User: The target is a bacterial acetyltransferase: MISVTQADLHNPDDGQAILTLLDEYARDPMGGGAPLDPAVRARLIDELAKRPTARVLIARDEAGPAGLAITFEGFSTFAGKPLLNLHDFMVSARCRGQGVGLRLLAALDELARSLGCCKLTLEVLEGNEAARRLYRKAGYEGYALQAEHGQAHFWQKKLEA
The starting design is an 80-residue minibinder: GKYKYTKEDIRDNVGVLSDSDAGRVLQEVLADKSLSDEEREKRILDAAKEFAEKRGLSEEDYQDLVERFKAYFKAWKEAR

Here is the predicted structure of the unmutated complex.
């Protein structure tokens, strides 16, 4: 039985589940292939708890944590409504192929609707065929959004020393 | 090797970490249809080396990273 709950970032069991799942995926070659940075691991849950826009979903089965979705609330100024951006998403290797990903995304839909969101957003690289396939099953699309508003590119400026 | 991935591990690996530089390079190289598999492997291993240098990984951790990337790429070729 797969359950999905919104994490309580002040609950140590939920915090540990997040760190365990995130570290598992960081070690995956598609996630970079190395453990979560120890300094990040030490502070991440406290930092997320300080952000009123941070919302985390955890999937669990009888054996423990099975999947993770980390989101941040944004806002659509022209709709006058919130949105949720799906920043990090993973299903444990232990639980792949069991519908955990779709269950997580369905729970995210319910959360977004309960908050009055007008949309969900995410970024996904073209080479991540598994995630793209899952996201399309869950109703996400990239090309229609781009066609409606023209070509959009994600740019960054790093601000660190 | 020490690591083995199945076709299902590749096909069902639905994760996204938005801030992973090495994961991003891997995904871009795998998506580039103009590359030979030999060119892909070279670029993947070059990215692993660059990542290991940026993170200050020990030689042991770097060799472990290389083994995991090679095993993943082998399984990816079989799942493709």
């Amino acid at each position: 039985m797969i359950s999905v709950t919104q994490a309580d970032l002040h609950n140590p069991d939920d915090g540990q589940a997040i760190l365990t799942l995130l570290d598992e995926y960081a070690r995956d070659p598609m996630g970079g292939g190395a453990p979560l940075d120890p300094a990040v691991r030490a502070r991440l849950i406290d930092e997320l708890a300080k952000r009123p826009t941070a919302r985390v979903l955890i999937a669990r089965d009888e054996a423990g944590p099975a999947g993770l979705a980390i989101t941040f609330e944004g806002f659509s100024t022209f709709a006058g409504k919130p949105l949720l951006n799906l920043h990090d998403f993973m299903v444990s290797a232990r639980c792949r192929g069991q519908g955990v990903g779709l269950r997580l995304l369905a729970a995210l839909d319910e959360l977004a609707r309960s908050l009055g969101c007008c949309k969900l957003t995410l970024e996904v690289l073209e080479g991540n065929e598994a995630a793209r396939r899952l996201y399309r099953k869950a109703g996400y699309e990239g090309y229609a959004l781009q066609a409606e508003h023209g070509q959009a590119h994600f740019w960054q400026k790093k601000l660190e020393a | 090797g020490k690591y083995k991935y199945t076709k299902e591990d590749i096909r069902d690996n639905v994760g996204v970490l938005s801030d992973s530089d090495a994961g991003r390079v891997l995904q871009e190289v795998l998506a580039d249809k103009s590359l030979s598999d030999e060119e892909r492997e070279k670029r993947i291993l070059d990215a692993a080396k660059e990542f290991a240098e940026k993170r200050g990984l020990s030689e042991e951790d770097y060799q472990d990273l290389v083994e995991r990337f090679k095993a993943y790429f082998k399984a990816w070729k079989e799942a493709r």
Where do they meet?

Advisor: A short binder strand around V16 pairs with the target's H87–F89 strand, while binder helices surround the target's P29–P35 stretch. Target R96, L125–Y135 and K158 supply further contacts. All structures and binding effects here are computed and would need testing in the lab. Each round mutates the parent, meaning the best binder so far.

User: What happens to binding if we go with R11N and A22V?

Advisor: Very little, by prediction, so the parent stays. Position 11, in the first helix, hydrogen-bonds to target R133 through its backbone, which asparagine can do equally well. In the second helix, valine rests against target G32 just as alanine does.

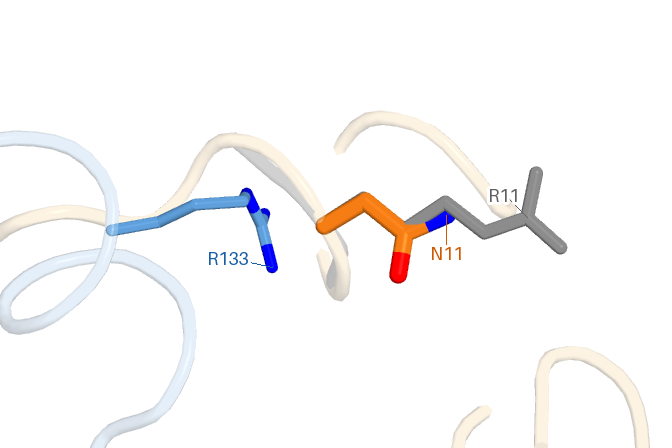
R11N beside target R133, with the old side chain gray, the new one orange and target residues blue. Throughout, dashed lines are the polar contacts of just the one model drawn; the discussion ignores those that don't recur across predictions.

User: Does F69H leave binding unchanged?

Advisor: No, predicted binding rises sharply, and this becomes the parent. In the fourth helix, phenylalanine covers target P29, G32 and G33, whereas histidine keeps only P29. Binder L57 gains contact with target A34. A smaller, more polar ring may suit the exposed backbone of this glycine-rich loop, though the contacts don't explain so large a gain.

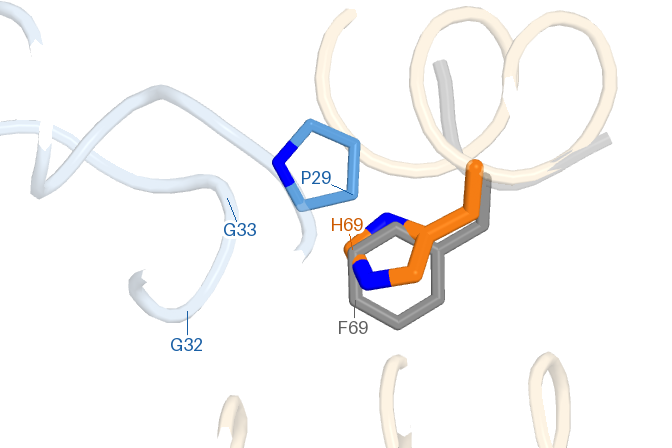
F69H with target P29, G32 and G33.

User: Is the N13S, L17A variant an improvement?

Advisor: No, it is a predicted regression. In the loop before the binder's strand, N13 hydrogen-bonds to target D28 and R96, but the shorter serine reaches only R96. On the strand, L17 nestles among target Y25, A26, G31 and D88, while alanine retains just Y25. Either loss could be responsible.

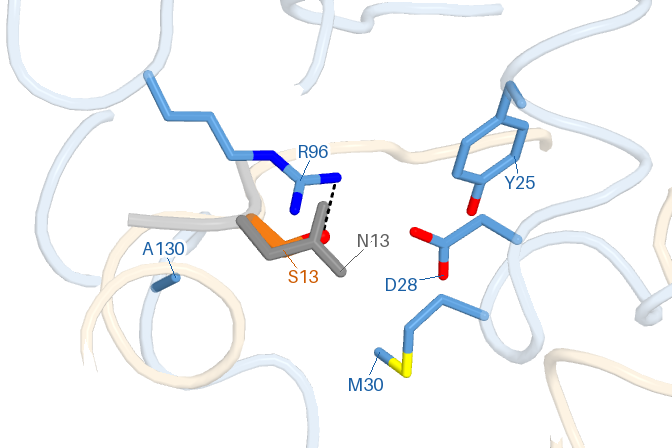
N13S with target Y25, D28, M30, R96 and A130.

User: What if we go with V14I and R55K?

Advisor: Binding is predicted to get much weaker. Loop residue V14 occupies a hydrophobic pocket of target F89, V91, A130, A131 and L134, and isoleucine stays there but loses A131. In the third helix, R55 hydrogen-bonds to the backbone of target P35 and leans on D37; lysine merely grazes D37. A tight pocket or the loss of arginine's branched hydrogen-bonding tip could account for it.

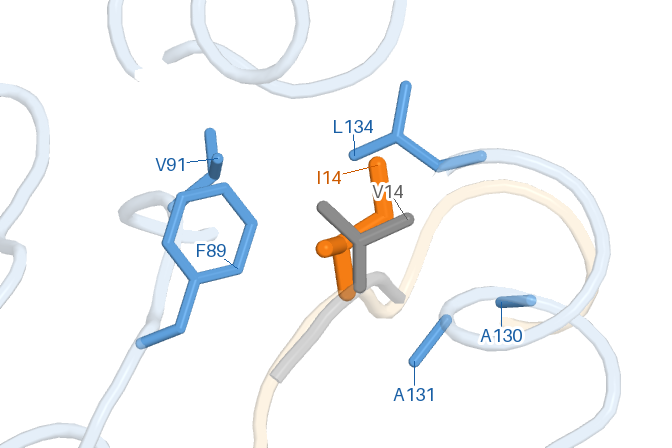
V14I among target F89, V91, A130, A131 and L134.

User: Do G15A and F51Y leave binding unchanged?

Advisor: Yes, it is modelled as about the same, and the parent stays. On the strand, alanine touches target Y25 and M90 and keeps the backbone hydrogen bond to N128, but loses the one to Y25. In the third helix, the ring at 51 shifts from target A34 to G32. Binder L17 loses some packing, so gains and losses may cancel.

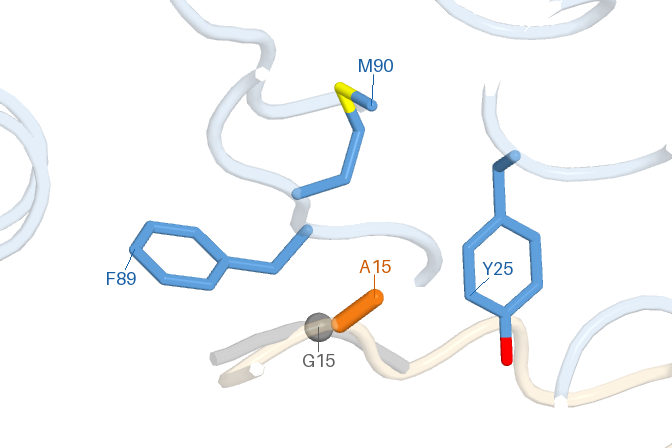
G15A with target Y25, F89 and M90.

User: Does Y72I improve binding?

Advisor: No, it is a large predicted regression. Y72, in the fourth helix, lies against target P29 and M30, and with isoleucine the binder cannot be placed reliably. This lone mutation shows that the position matters, probably because a flat aromatic ring covers proline and methionine better than a short, branched side chain.

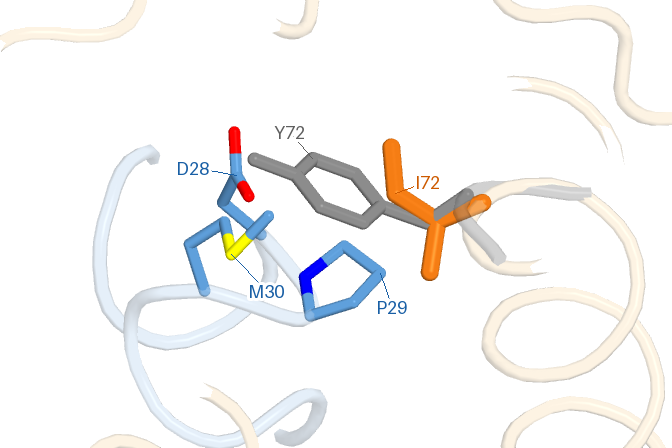
Y72I near target D28, P29 and M30.

User: What happens with L65F and Y72F?

Advisor: Predicted binding weakens. F72 still meets target P29 and M30 but lacks tyrosine's hydroxyl. Earlier in that helix, F65 extends leucine's contact with target G33 to A34, while binder L57 loses A34. The larger residue may crowd this loop, although the missing hydroxyl could also contribute.

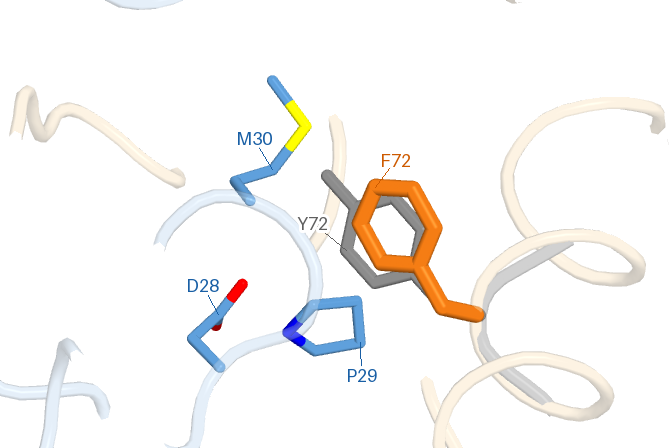
Y72F beside target D28, P29 and M30.

User: Is binding unchanged with S18H and L65P?

Advisor: No, it is predicted to fall steeply. S18, just past the binder's strand, hydrogen-bonds to the backbone of target H87. Histidine reaches target H87, E123 and F154 but gives up that backbone pairing. P65 still touches target G33, yet proline lacks the amide hydrogen a helix needs. Either disruption might outweigh the added contacts.

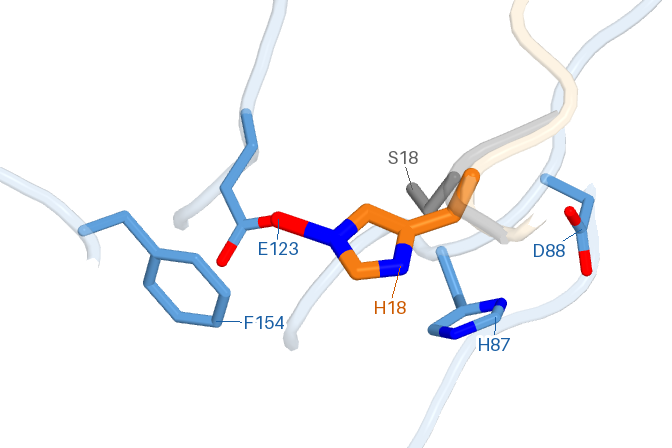
S18H with target H87, D88, E123 and F154.

User: Are R55H and Y72I together an improvement?

Advisor: No, the prediction is far worse, with no dependable binding arrangement. The mutations replace the arginine that meets target P35 and D37 and the ring over target P29 and M30. Since Y72I does this alone, we learn little about histidine at 55.

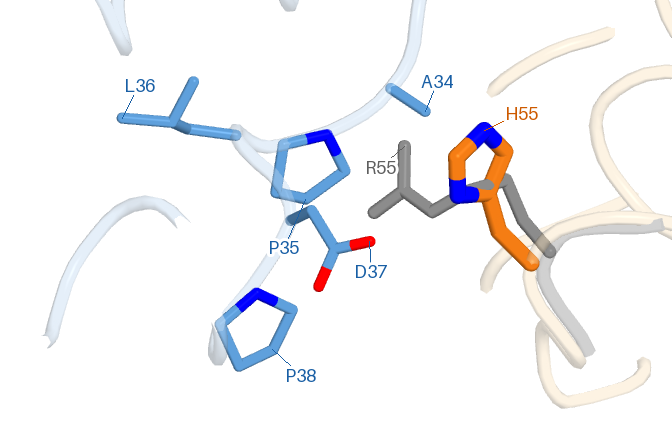
R55H near target A34–P38, with the variant laid onto the earlier design's pose.

User: What do L65A and E67D do to binding?

Advisor: It is predicted to improve, and both mutations enter the parent. Alanine only brushes target G33, where leucine makes fuller contact. Position 67, also in the fourth helix, has no lasting target contact with either acid. Binder R68 no longer sits close to the like charge of target R27. That relief and less bulk by the loop may help, but neither mutation is tested alone.

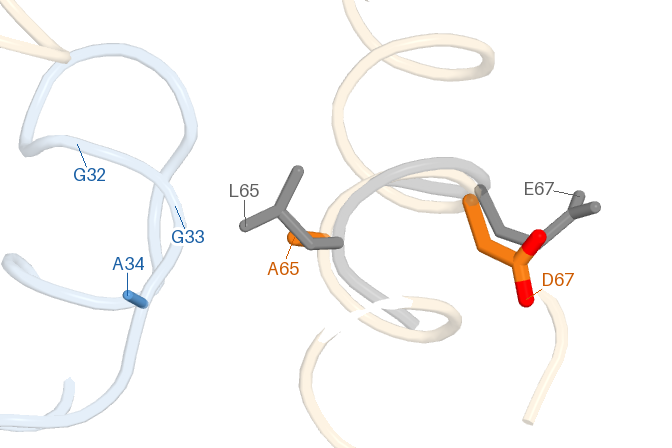
L65A and E67D, with target G32, G33 and A34.

User: Do N13A and L17A leave binding as it is?

Advisor: No, computed binding drops a long way. A13 cannot make asparagine's hydrogen bonds to target D28 and R96, and A17 again keeps only target Y25. The drop is larger than with N13S and L17A, hinting that serine's remaining bond is useful, though the parents differ.

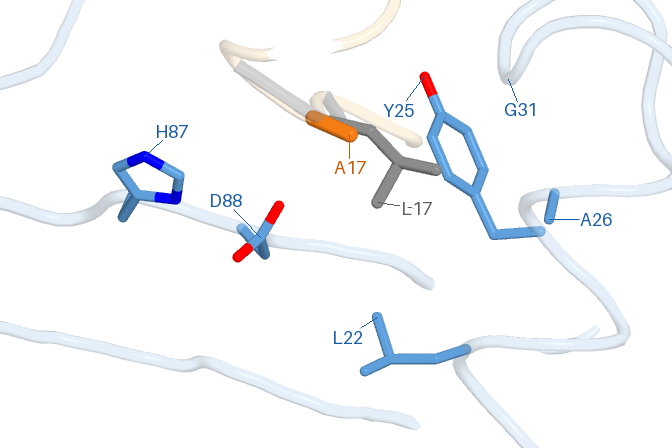
L17A among target L22, Y25, A26, G31, H87 and D88.

User: Does Y72V represent an improvement?

Advisor: No, it is a major predicted regression. Valine touches target P29 but loses M30, and binder V14 loses its backbone bond to target V91. As with isoleucine, hydrophobicity alone seems unable to replace tyrosine's reach and shape.

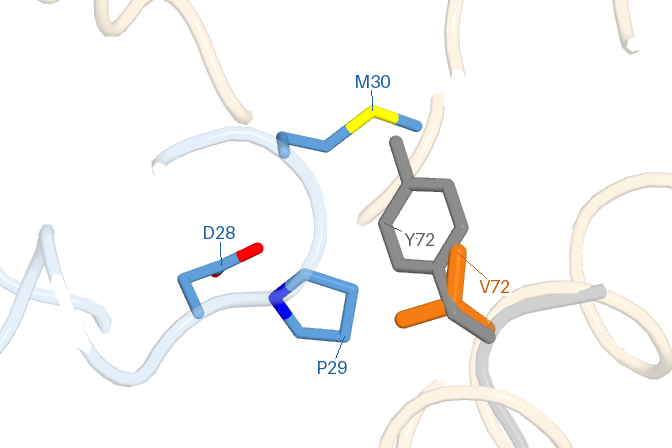
Y72V beside target D28, P29 and M30.

User: What happens if we make D21E and V29A?

Advisor: Modelled binding improves, making this the parent. Both are in the second helix. Glutamate keeps aspartate's salt bridge to target K158, and binder position 29 has no persistent target contact either way. Glutamate and alanine generally favor helices more than the residues they replace, which may help. The contacts themselves show no gain, and binder R55 even loses a salt bridge to target D37.

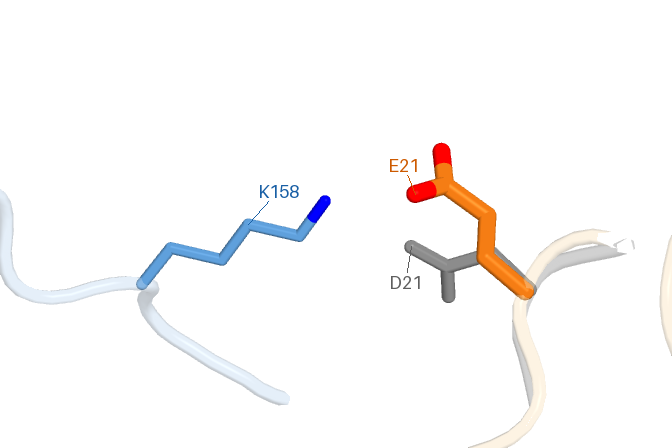
D21E with target K158.

User: Is binding unaffected by V14E and Y72I?

Advisor: No, it is predicted to be far weaker, and no reliable complex emerges. Glutamate would put a charge where valine meets target F89, V91, A130 and L134, which is usually costly. But Y72I already upsets the model alone, so glutamate's effect can't be separated.

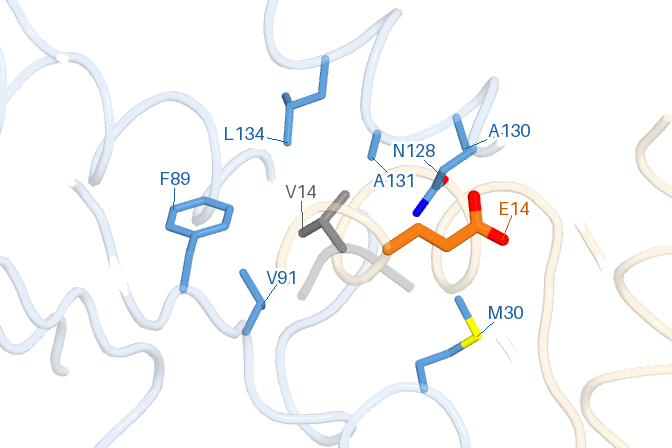
V14E with target M30, F89, V91, N128, A130, A131 and L134.

User: Is the R24S, Q27L variant better?

Advisor: No, it is much worse in the prediction. In the second helix, R24 lies along target L125, which serine hardly reaches. L27 keeps glutamine's contacts with target M30, L125, G127 and N128 but cannot hydrogen-bond to the M30 backbone. Lost packing and the lost bond are both plausible causes.

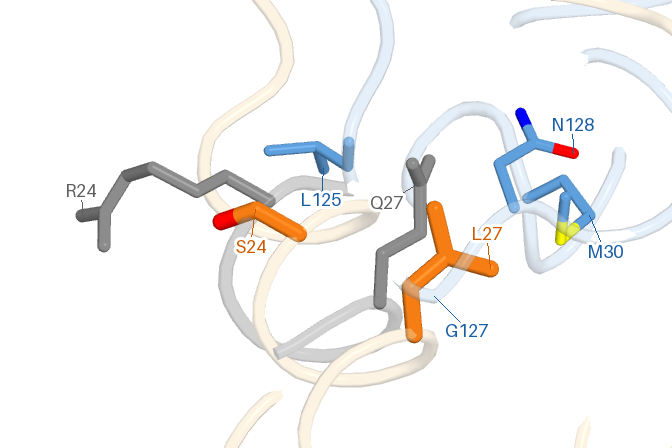
Q27L and R24S with target M30, L125, G127 and N128.

User: What happens to binding with N13F and Y72W?

Advisor: It is expected to weaken greatly. F13 touches target Y25, D28, M30 and R96, but forfeits asparagine's hydrogen bonds to the charged pair. W72 still covers target P29 and M30. The polar loss fits the other replacements at 13, though tryptophan's bulk may also hurt.

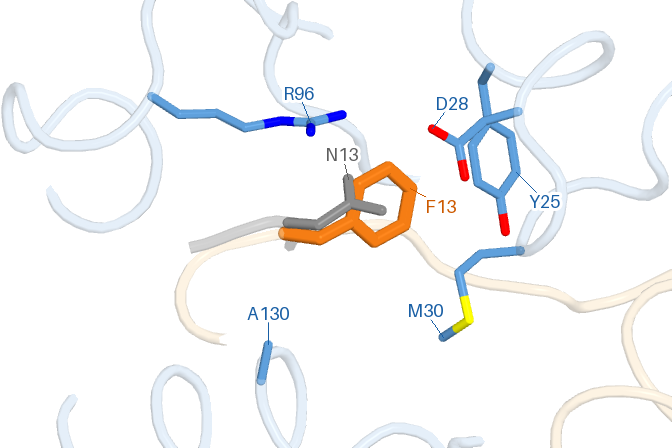
N13F among target Y25, D28, M30, R96 and A130.

User: Do E21G and Q27F leave binding unchanged?

Advisor: No, predicted binding falls sharply. Glycine removes the salt bridge to target K158 and tends to loosen a helix. Phenylalanine, like leucine, keeps the neighbors of binder Q27 but loses its hydrogen bond to the backbone of target M30. That shared loss is suggestive, but neither round isolates it.

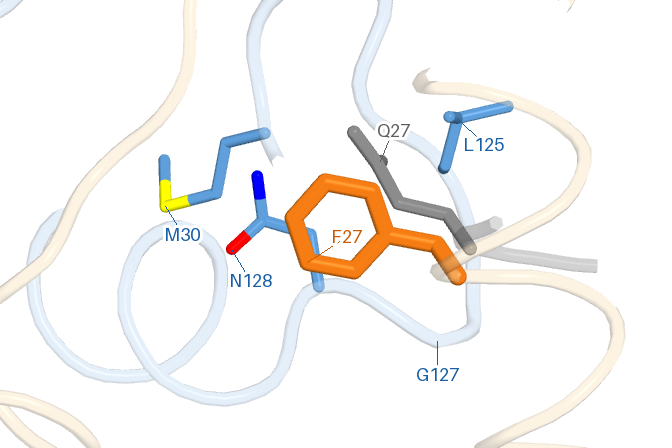
Q27F with target M30, L125, G127 and N128.

User: Which design is best overall?

Advisor: The one carrying F69H, L65A, E67D, D21E and V29A. It is predicted to bind far better than the start, with a confidently modelled interface.
Its sequence is: GKYKYTKEDIRDNVGVLSDSEAGRVLQEALADKSLSDEEREKRILDAAKEFAEKRGLSEEDYQDAVDRHKAYFKAWKEAR

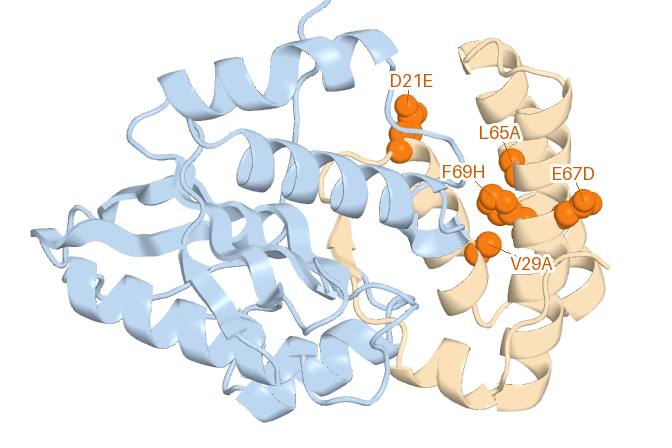
The final complex, with the target pale blue, the binder pale orange and side chains that differ from the start as orange spheres.

User: What does this target want from a binder?

Advisor: The predictions favor tyrosine at binder 72, over target P29 and M30, and histidine rather than phenylalanine at 69. These have the clearest support, because single mutations test them.

The remaining preferences come from paired mutations and are less certain. Around the binder's strand, they favor N13 for hydrogen bonds to target D28 and R96, V14 in the hydrophobic pocket, L17 against target Y25 and A26, and a small S18 at the target's H87 backbone. In the helices, they favor an acid at 21 for target K158, a long R24 along target L125, and Q27 and R55 donating hydrogen bonds to the target's M30 and P35 backbone. Alanine suits binder 65, carried along with D67 and A29. Binder positions 11, 15, 22 and 51 appear to tolerate the replacements tried.

The predictions disfavor short, branched side chains at 72, bulk or proline at 65, trimming L17, and trading hydrogen bonds at 13 or 27 for hydrophobic contact.